# Side-chain swaps in a minibinder against ribosomal protein uL18

A phenylalanine on the face of a beta sheet marks this site on large ribosomal subunit protein uL18. A tyrosine lies beside it, and a helix rich in lysine and arginine offers a second surface. The binder is a helical miniprotein of 89 residues. All structures and binding outcomes here are computational estimates, and none has been measured.

Target sequence: MGAESSGNRRIKRKMRVRKRVKGSSERPRLCVFRSAKHIYAQLIDDTKGQTLVAVSSLSKDLASDIAGNGGNKKGAAVVGKAIGAAALAKGIKRISFDRNGFLYHGRVESLSKAARESGLQF

Starting binder sequence: METEEELIERFQYFVGFLAFYVNALQNEGVENQIEGIKKEIRSKLPYMSEEERELIRKLLKTKDVEEAKELRKKIKKVSRRNLEEALNQ

This is the structural model for those sequences.
């Protein structure tokens, strides 16, 4: 029996702490991804494989509110507020927040707080 | 030089972004995000192995969601193997 590499054990340990959030039609999954300059949010019904709402710091409707802040907490809050408002307009109030486990910056938290403040329950 | 933690974080970031892209392909309400997401993925190609690049190029061209899901799984497997080799040096 060969020894498992130290790199493989470290990957397995780090990956074990990340849990996969699942969304439903009544409680869709709010999935967030960030890059150096932008933040993206999707509200997903995993039972249908369908994205219900999508908002990002690249949206023209948000350009003045983002004002070049797509890479920081201010822009993340703008996106969080916008996806919350769009979800509520479609009658979606309950969601499950998917942090993805890779996000170590406060931008994901800022988006989450703004979505909650606009009325989403999670 | 990148630390082990930085290499693992880069891998998780990239795998997460590919998953985000495949989720976006699954419905028509995200066209305004898809091209931006593709641009972000393309910006990472020079840092990938040729094996990864070929699979990623196929992923970015396909409109077939099931093919995209399979390609993402293949890319993740190759990228994880490459990460393991880098950490095991």
């Amino acid at each position: 029996m060969g020894a498992e590499s130290s790199g493989n054990r470290r990957i397995k340990r780090k990956m074990r702490v990340r849990k996969r959030v699942k969304g439903s039609s009544e409680r869709p999954r709010l999935c967030v991804f960030r890059s150096a300059k932008h933040i993206y949010a999707q509200l997903i019904d995993d039972t249908k494989g369908q994205t219900l709402v999508a908002v990002s710091s690249l949206s023209k409707d948000l350009a003045s509110d983002i004002a070049g802040n797509g890479g920081n907490k201010k822009g993340a809050a703008v996106v969080g507020k916008a996806i919350g408002a769009a979800a509520l307009a479609k009658g979606i109030k309950r969601i499950s927040f998917d942090r993805n486990g890779f996000l170590y910056h406060g931008r994901v938290e800022s988006l989450s707080k703004a979505a909650r403040e606009s009325g989403l329950q999670f | 030089m990148e630390t082990e933690e930085e290499l693992i974080e880069r891998f998780q970031y990239f795998v997460g972004f590919l998953a985000f892209y495949v989720n976006a392909l699954q419905n028509e309400g995200v066209e305004n995000q898809i091209e931006g997401i593709k641009k972000e993925i393309r910006s990472k190609l020079p840092y990938m192995s040729e094996e990864e690049r070929e699979l990623i190029r196929k992923l970015l061209k396909t409109k077939d969601v099931e093919e995209a899901k399979e390609l993402r799984k293949k890319i993740k497997k190759v990228s994880r193997r490459n990460l393991e080799e880098a950490l095991n040096q």

Binder helices 1 and 2 cover the sheet around target Phe33 and Tyr40, while helix 4 and the start of helix 1 meet the target's N-terminal helix. Each step is made on the reference, the best design so far, and compared with it. Swaps carry forward only when they produce a new reference.

## 1. Positions 13 and 40

Swapping binder Tyr13 to Phe and Glu40 to Arg gives a predicted loss. In the reference, Tyr13 on helix 1 rests against target Phe33, and Glu40 on helix 2 hydrogen-bonds to target Ser35. The variant cannot be placed reliably, so its contacts are unknown, and neither swap can be blamed alone.

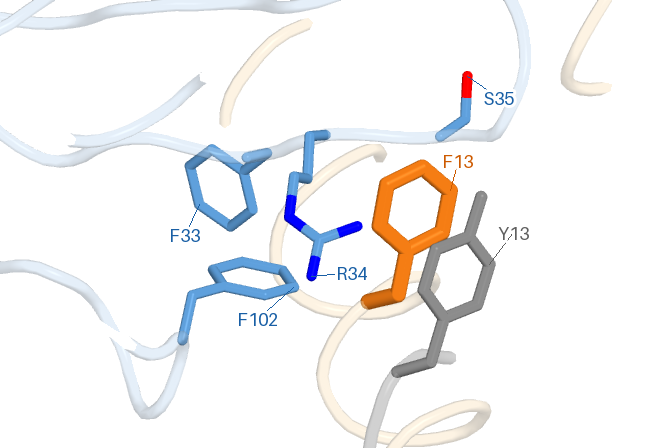
Binder Tyr13 to Phe, with the old side chain gray, the new one orange, and target Phe33, Arg34, Ser35 and Phe102 blue. The close-ups each come from a single predicted structure, whose polar contacts are dashed; the discussion ignores those that don't recur across predictions.

## 2. Position 17

With Phe17 to Ala, the binder ranks far higher and becomes the reference. Both side chains reach target Phe33 from helix 1, and binder Gln33 even loses its hydrogen bond to the target Val55 backbone. The contacts do not explain the gain, though the larger ring may crowd the sheet where a methyl group fits.

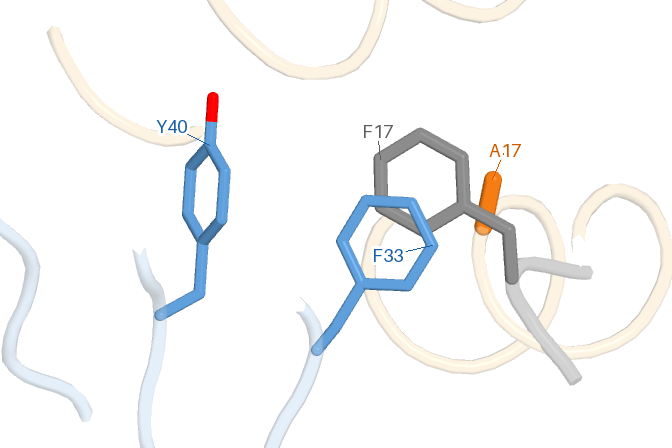
Binder Phe17 to Ala beside target Phe33 and Tyr40.

## 3. Position 16

Binder Gly16 to Arg brings a large predicted gain and is carried forward. The helix 1 glycine only grazes target Phe33 and Asn100. Arginine lies against both, extends along Gly101 and Phe102, and hydrogen-bonds to the Asn100 backbone. Binder Gln33 also regains its bond to target Val55. The long side chain probably fills space that glycine leaves empty, and may steady the helix too.

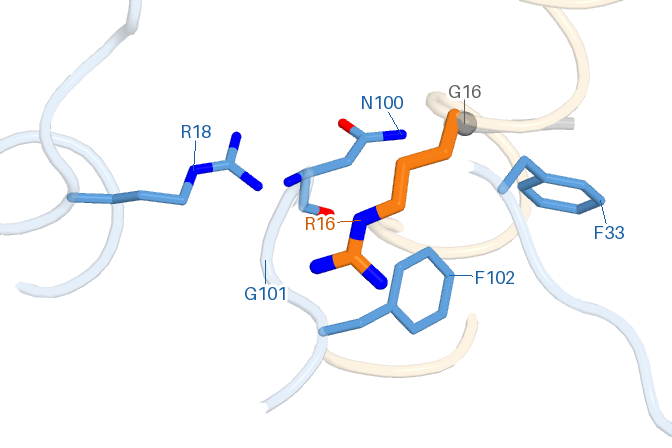
Binder Gly16 to Arg among target Arg18, Phe33, Asn100, Gly101 and Phe102.

## 4. Positions 12 and 16

Together, Gln12 to Val and Arg16 to Tyr make the design far less likely to bind, by the model. On helix 1, valine keeps little of the glutamine's contact with target Met15. Tyrosine meets target Arg18, Phe33 and Asn100 but gives up Gly101, Phe102 and the backbone hydrogen bond. Either swap could be responsible, and a new salt bridge from binder Glu9 to target Lys14 does not compensate.

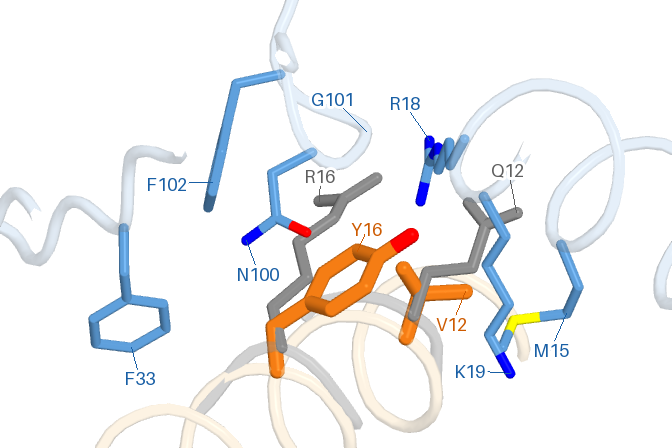
Binder Gln12 to Val and Arg16 to Tyr near target Met15, Arg18, Phe33 and Asn100 through Phe102.

## 5. Position 37

Binder Ile37 to Leu leaves the prediction about level, and the reference stands. Leucine keeps this helix 2 position against target Tyr40 and also reaches Phe33. Meanwhile, binder Arg16 and Gln33 lose their hydrogen bonds to the target backbone, which may offset the added packing.

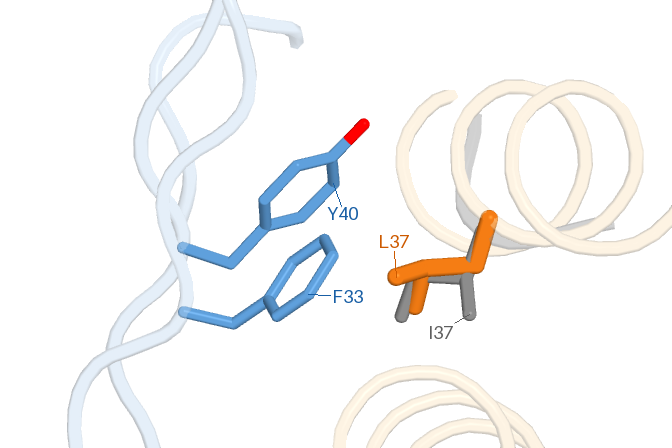
Binder Ile37 to Leu with target Phe33 and Tyr40.

## 6. Position 26

Changing binder Gln26 to His makes no appreciable difference in rank and is not retained. From the end of helix 1, either residue hydrogen-bonds to the backbone of target Thr51, which may explain the tie. Histidine also leans on target Gln50 and Thr51, while binder Asn23 loses its packing against Thr51.

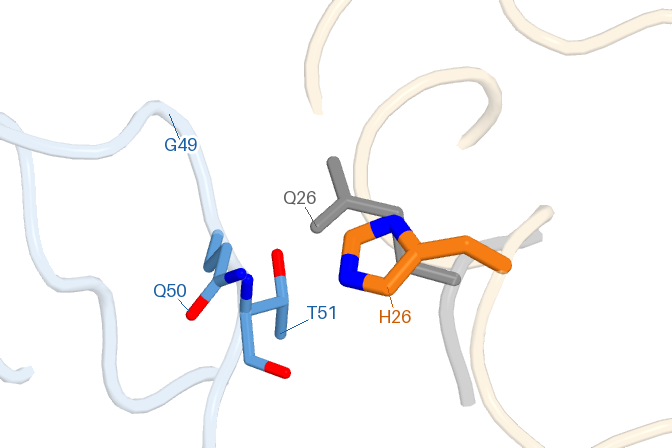
Binder Gln26 to His alongside target Gly49, Gln50 and Thr51.

## 7. Positions 23 and 33

The binder carrying Asn23 to Asp and Gln33 to Ile is predicted to bind more weakly. On helix 1, Asp23 trades a hydrogen bond to target Gln42 for a salt bridge with Arg29. On helix 2, Ile33 covers target Tyr40 and Ala54 through Ser56 but cannot make glutamine's hydrogen bonds to Gln42 and the Val55 backbone. The lost polar pairings plausibly outweigh the new contacts, although this step does not separate the swaps.

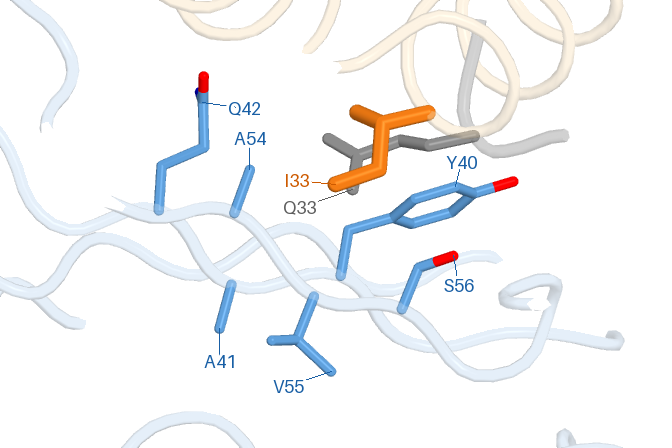
Binder Gln33 to Ile over target Tyr40 through Gln42 and Ala54 through Ser56.

## 8. Position 26

Binder Gln26 to Ala comes out far behind in the prediction. Alanine loses the hydrogen bond to the target Thr51 backbone and merely brushes Gly49. Binder Asn23 and Asn32 also loosen from target Thr51 and Leu58, respectively. Since histidine keeps both the bond and the rank, position 26 appears to need a polar group that reaches that backbone.

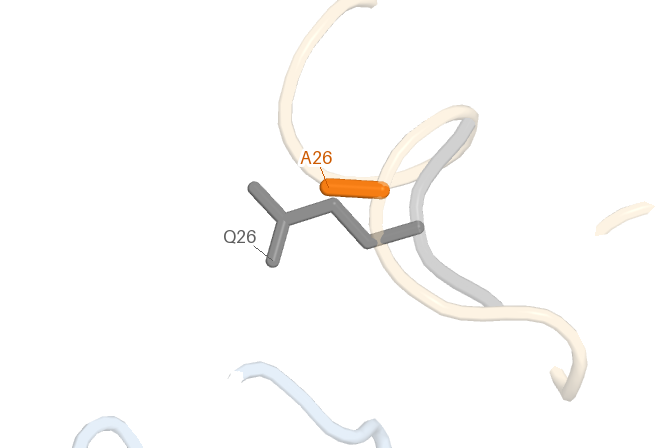
Binder Gln26 to Ala, with the old binder laid onto the new pose and no target residue close enough to draw.

## 9. Position 36

A large predicted loss follows the swap of binder Gly36 to Asp. The helix 2 glycine sits lightly against target Tyr40 and Leu58. Aspartate hydrogen-bonds to the former and presses on the latter, but binder Gln33 loses its bonds to target Gln42 and Val55. A charged side chain in this close approach may shift the helix and be costly to strip of water.

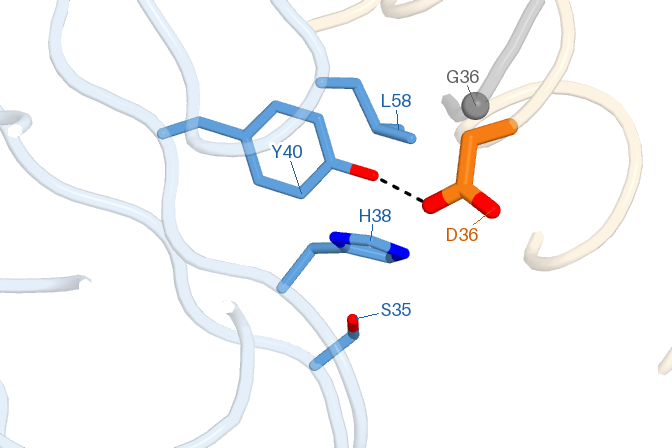
Binder Gly36 to Asp amid target Ser35, His38, Tyr40 and Leu58.

## 10. Position 5

With Glu5 to Trp, the binder roughly ties the reference, which stays. A salt bridge from early helix 1 to target Lys14 gives way to a glancing contact with the same lysine. The bridge seems to contribute little, as is common for ion pairs open to water.

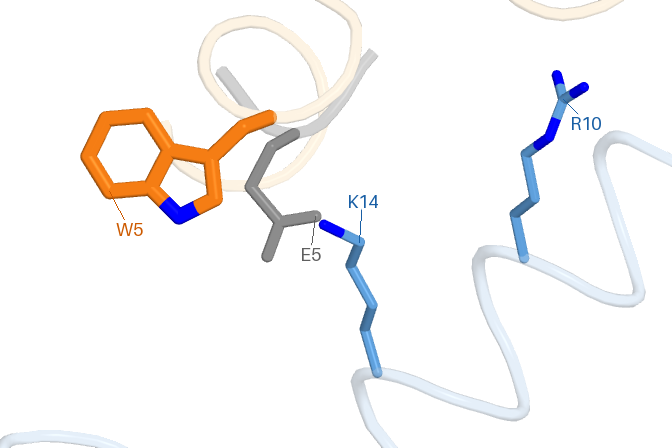
Binder Glu5 to Trp near target Arg10 and Lys14.

## 11. Position 4

Binder Glu4 to Asn is essentially neutral in the prediction and is set aside. The helix 1 glutamate forms a salt bridge with target Arg10, whereas asparagine only skims Ile11. Binder Ile8, Leu83 and Glu84 pick up target Met15, suggesting that this part of the interface can rearrange at little cost.

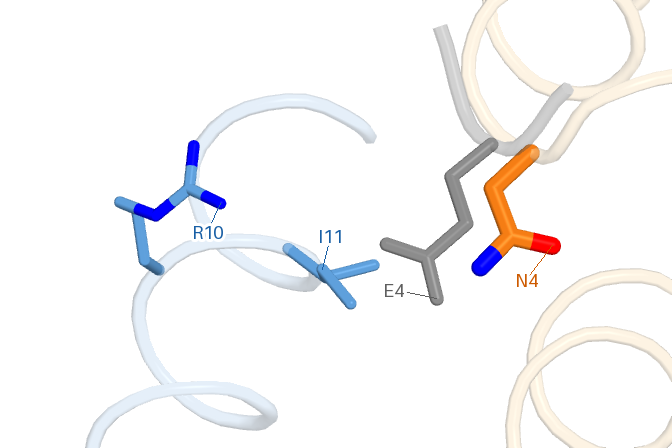
Binder Glu4 to Asn beside target Arg10 and Ile11.

## 12. Position 83

Swapping binder Leu83 to Tyr yields neither a predicted gain nor a loss, so leucine remains. This helix 4 position changes partners from target Ile11 to Met15. Both are nonpolar, and one contact may simply substitute for the other.

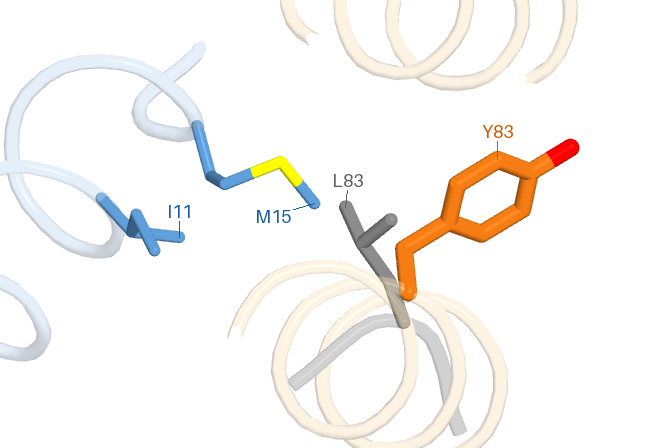
Binder Leu83 to Tyr with target Ile11 and Met15.

## 13. Position 84

After Glu84 to Tyr, the design is about as likely to bind, by the model, and the reference holds. Tyrosine preserves the helix 4 glutamate's contacts with target Asn8 and Ile11 and adds Met15. Nearby, binder Leu83 leaves target Ile11 and binder Leu87 leaves target Gly7, so the packing appears merely redistributed.

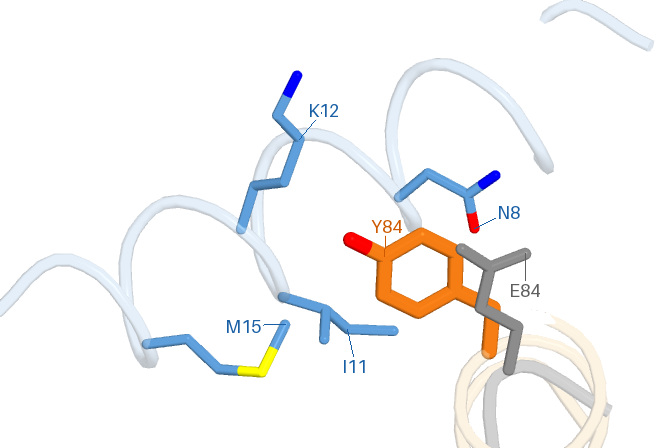
Binder Glu84 to Tyr facing target Asn8, Ile11, Lys12 and Met15.

## 14. Positions 84 and 88

Binder Glu84 to Ile with Asn88 to Leu ranks about even, and neither is kept. Position 84 moves from target Asn8 and Ile11 to Lys12 and Met15. Position 88 exchanges a hydrogen bond to target Ser5 for contact with Asn8 and Ile11. Extra nonpolar surface on helix 4 again brings no evident benefit.

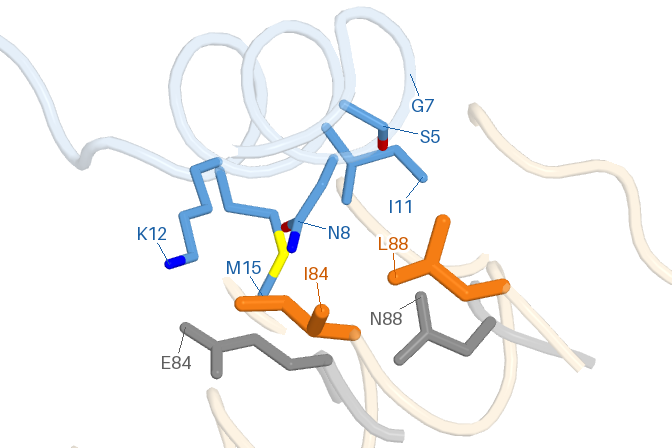
Binder Glu84 to Ile and Asn88 to Leu along target Ser5, Asn8, Ile11, Lys12 and Met15.

## 15. Position 37

Binder Ile37 to Ala ranks lower than the reference. Isoleucine sits against target Tyr40, which alanine scarcely reaches, and a new contact between binder Glu40 and target Phe33 does not make up the difference. Given that leucine is tolerated, covering the tyrosine probably takes a sizeable aliphatic side chain.

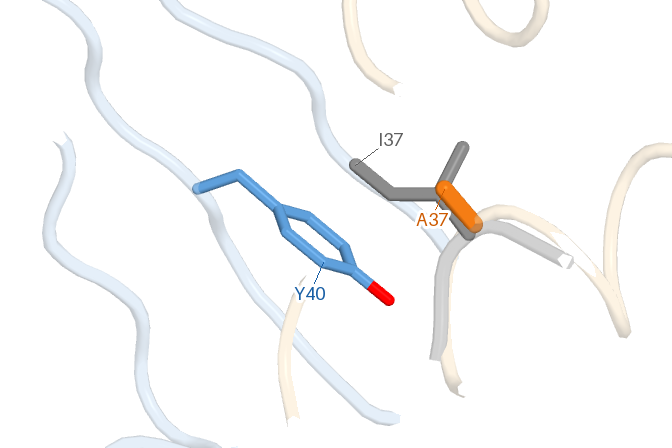
Binder Ile37 to Ala next to target Tyr40.

## 16. Position 4

For binder Glu4 to Asp, the prediction hardly moves, and glutamate stays. Aspartate retains the charge but loses the salt bridge to target Arg10 and has no lasting contact with the target. As with asparagine, the result suggests that this bridge is dispensable.

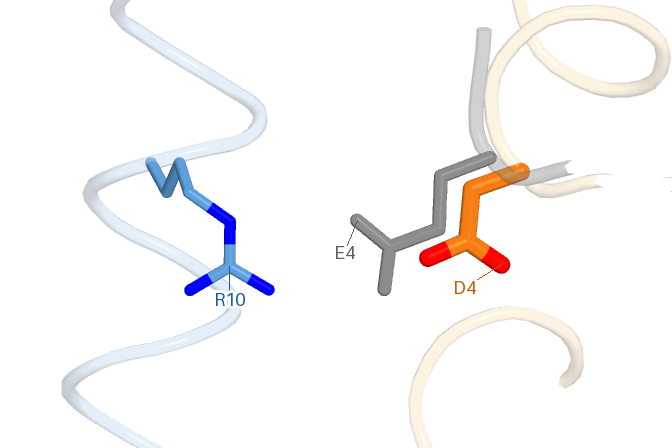
Binder Glu4 to Asp with target Arg10.

## 17. Positions 27 and 75

Combining binder Asn27 to Val and Ile75 to Leu puts the design ahead in the prediction, making it the reference. In the loop after helix 1, valine gives up asparagine's hydrogen bond to the target Thr51 backbone but nestles against Thr51 and Ala54. Binder Gln26 gains packing and further hydrogen bonding with Thr51. Position 75 on helix 4 has no persistent target contact either way. Valine therefore seems the likelier cause, but neither swap is tested alone.

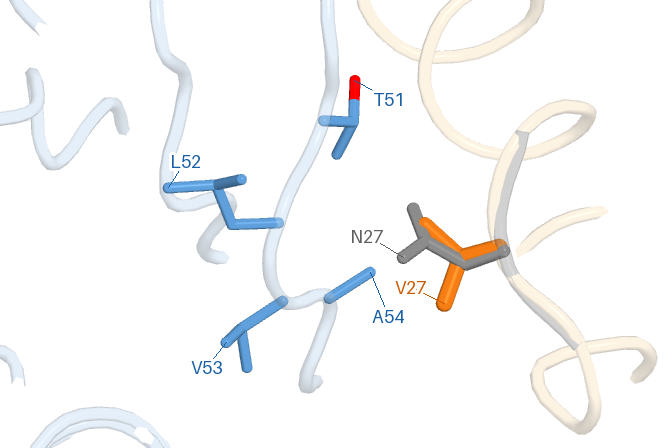
Binder Asn27 to Val beside target Thr51 through Ala54.

## What the predictions favor

The best design overall carries Phe17 to Ala, Gly16 to Arg, Asn27 to Val and Ile75 to Leu, and is predicted to bind far more tightly than the start, with a confidently modelled interface.

Final binder sequence: METEEELIERFQYFVRALAFYVNALQVEGVENQIEGIKKEIRSKLPYMSEEERELIRKLLKTKDVEEAKELRKKLKKVSRRNLEEALNQ

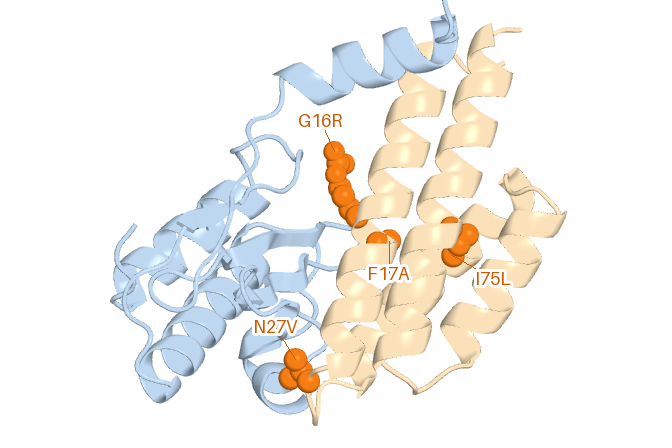
The whole final complex, with the target pale blue, the binder pale orange, and side chains that differ from the start as orange spheres.

The predictions favor a close fit over the target's sheet and the loop beside it. Near target Phe33, that means a small residue at binder position 17 and arginine at 16, reaching target Asn100 through Phe102. Binder Phe20, never varied, spans the sheet in both the starting and final designs. Over target Tyr40, isoleucine or leucine suits binder position 37, with glycine preferred to aspartate at 36.

Around this center, the model favors a hydrogen-bonding side chain at binder position 26, either glutamine or histidine. Paired swaps give more tentative support to binder Asn23 and Gln33 as partners for target Gln42, and to valine at binder position 27.

The changes to avoid are a bulky ring at binder position 17, aspartate at 36, and trimming 26 or 37 to alanine. Swaps at binder positions 4, 5, 83, 84 and 88, facing the target's N-terminal helix, leave the rank about unchanged, so the predictions favor fit and hydrogen bonding at the sheet over salt bridges or added bulk along that helix.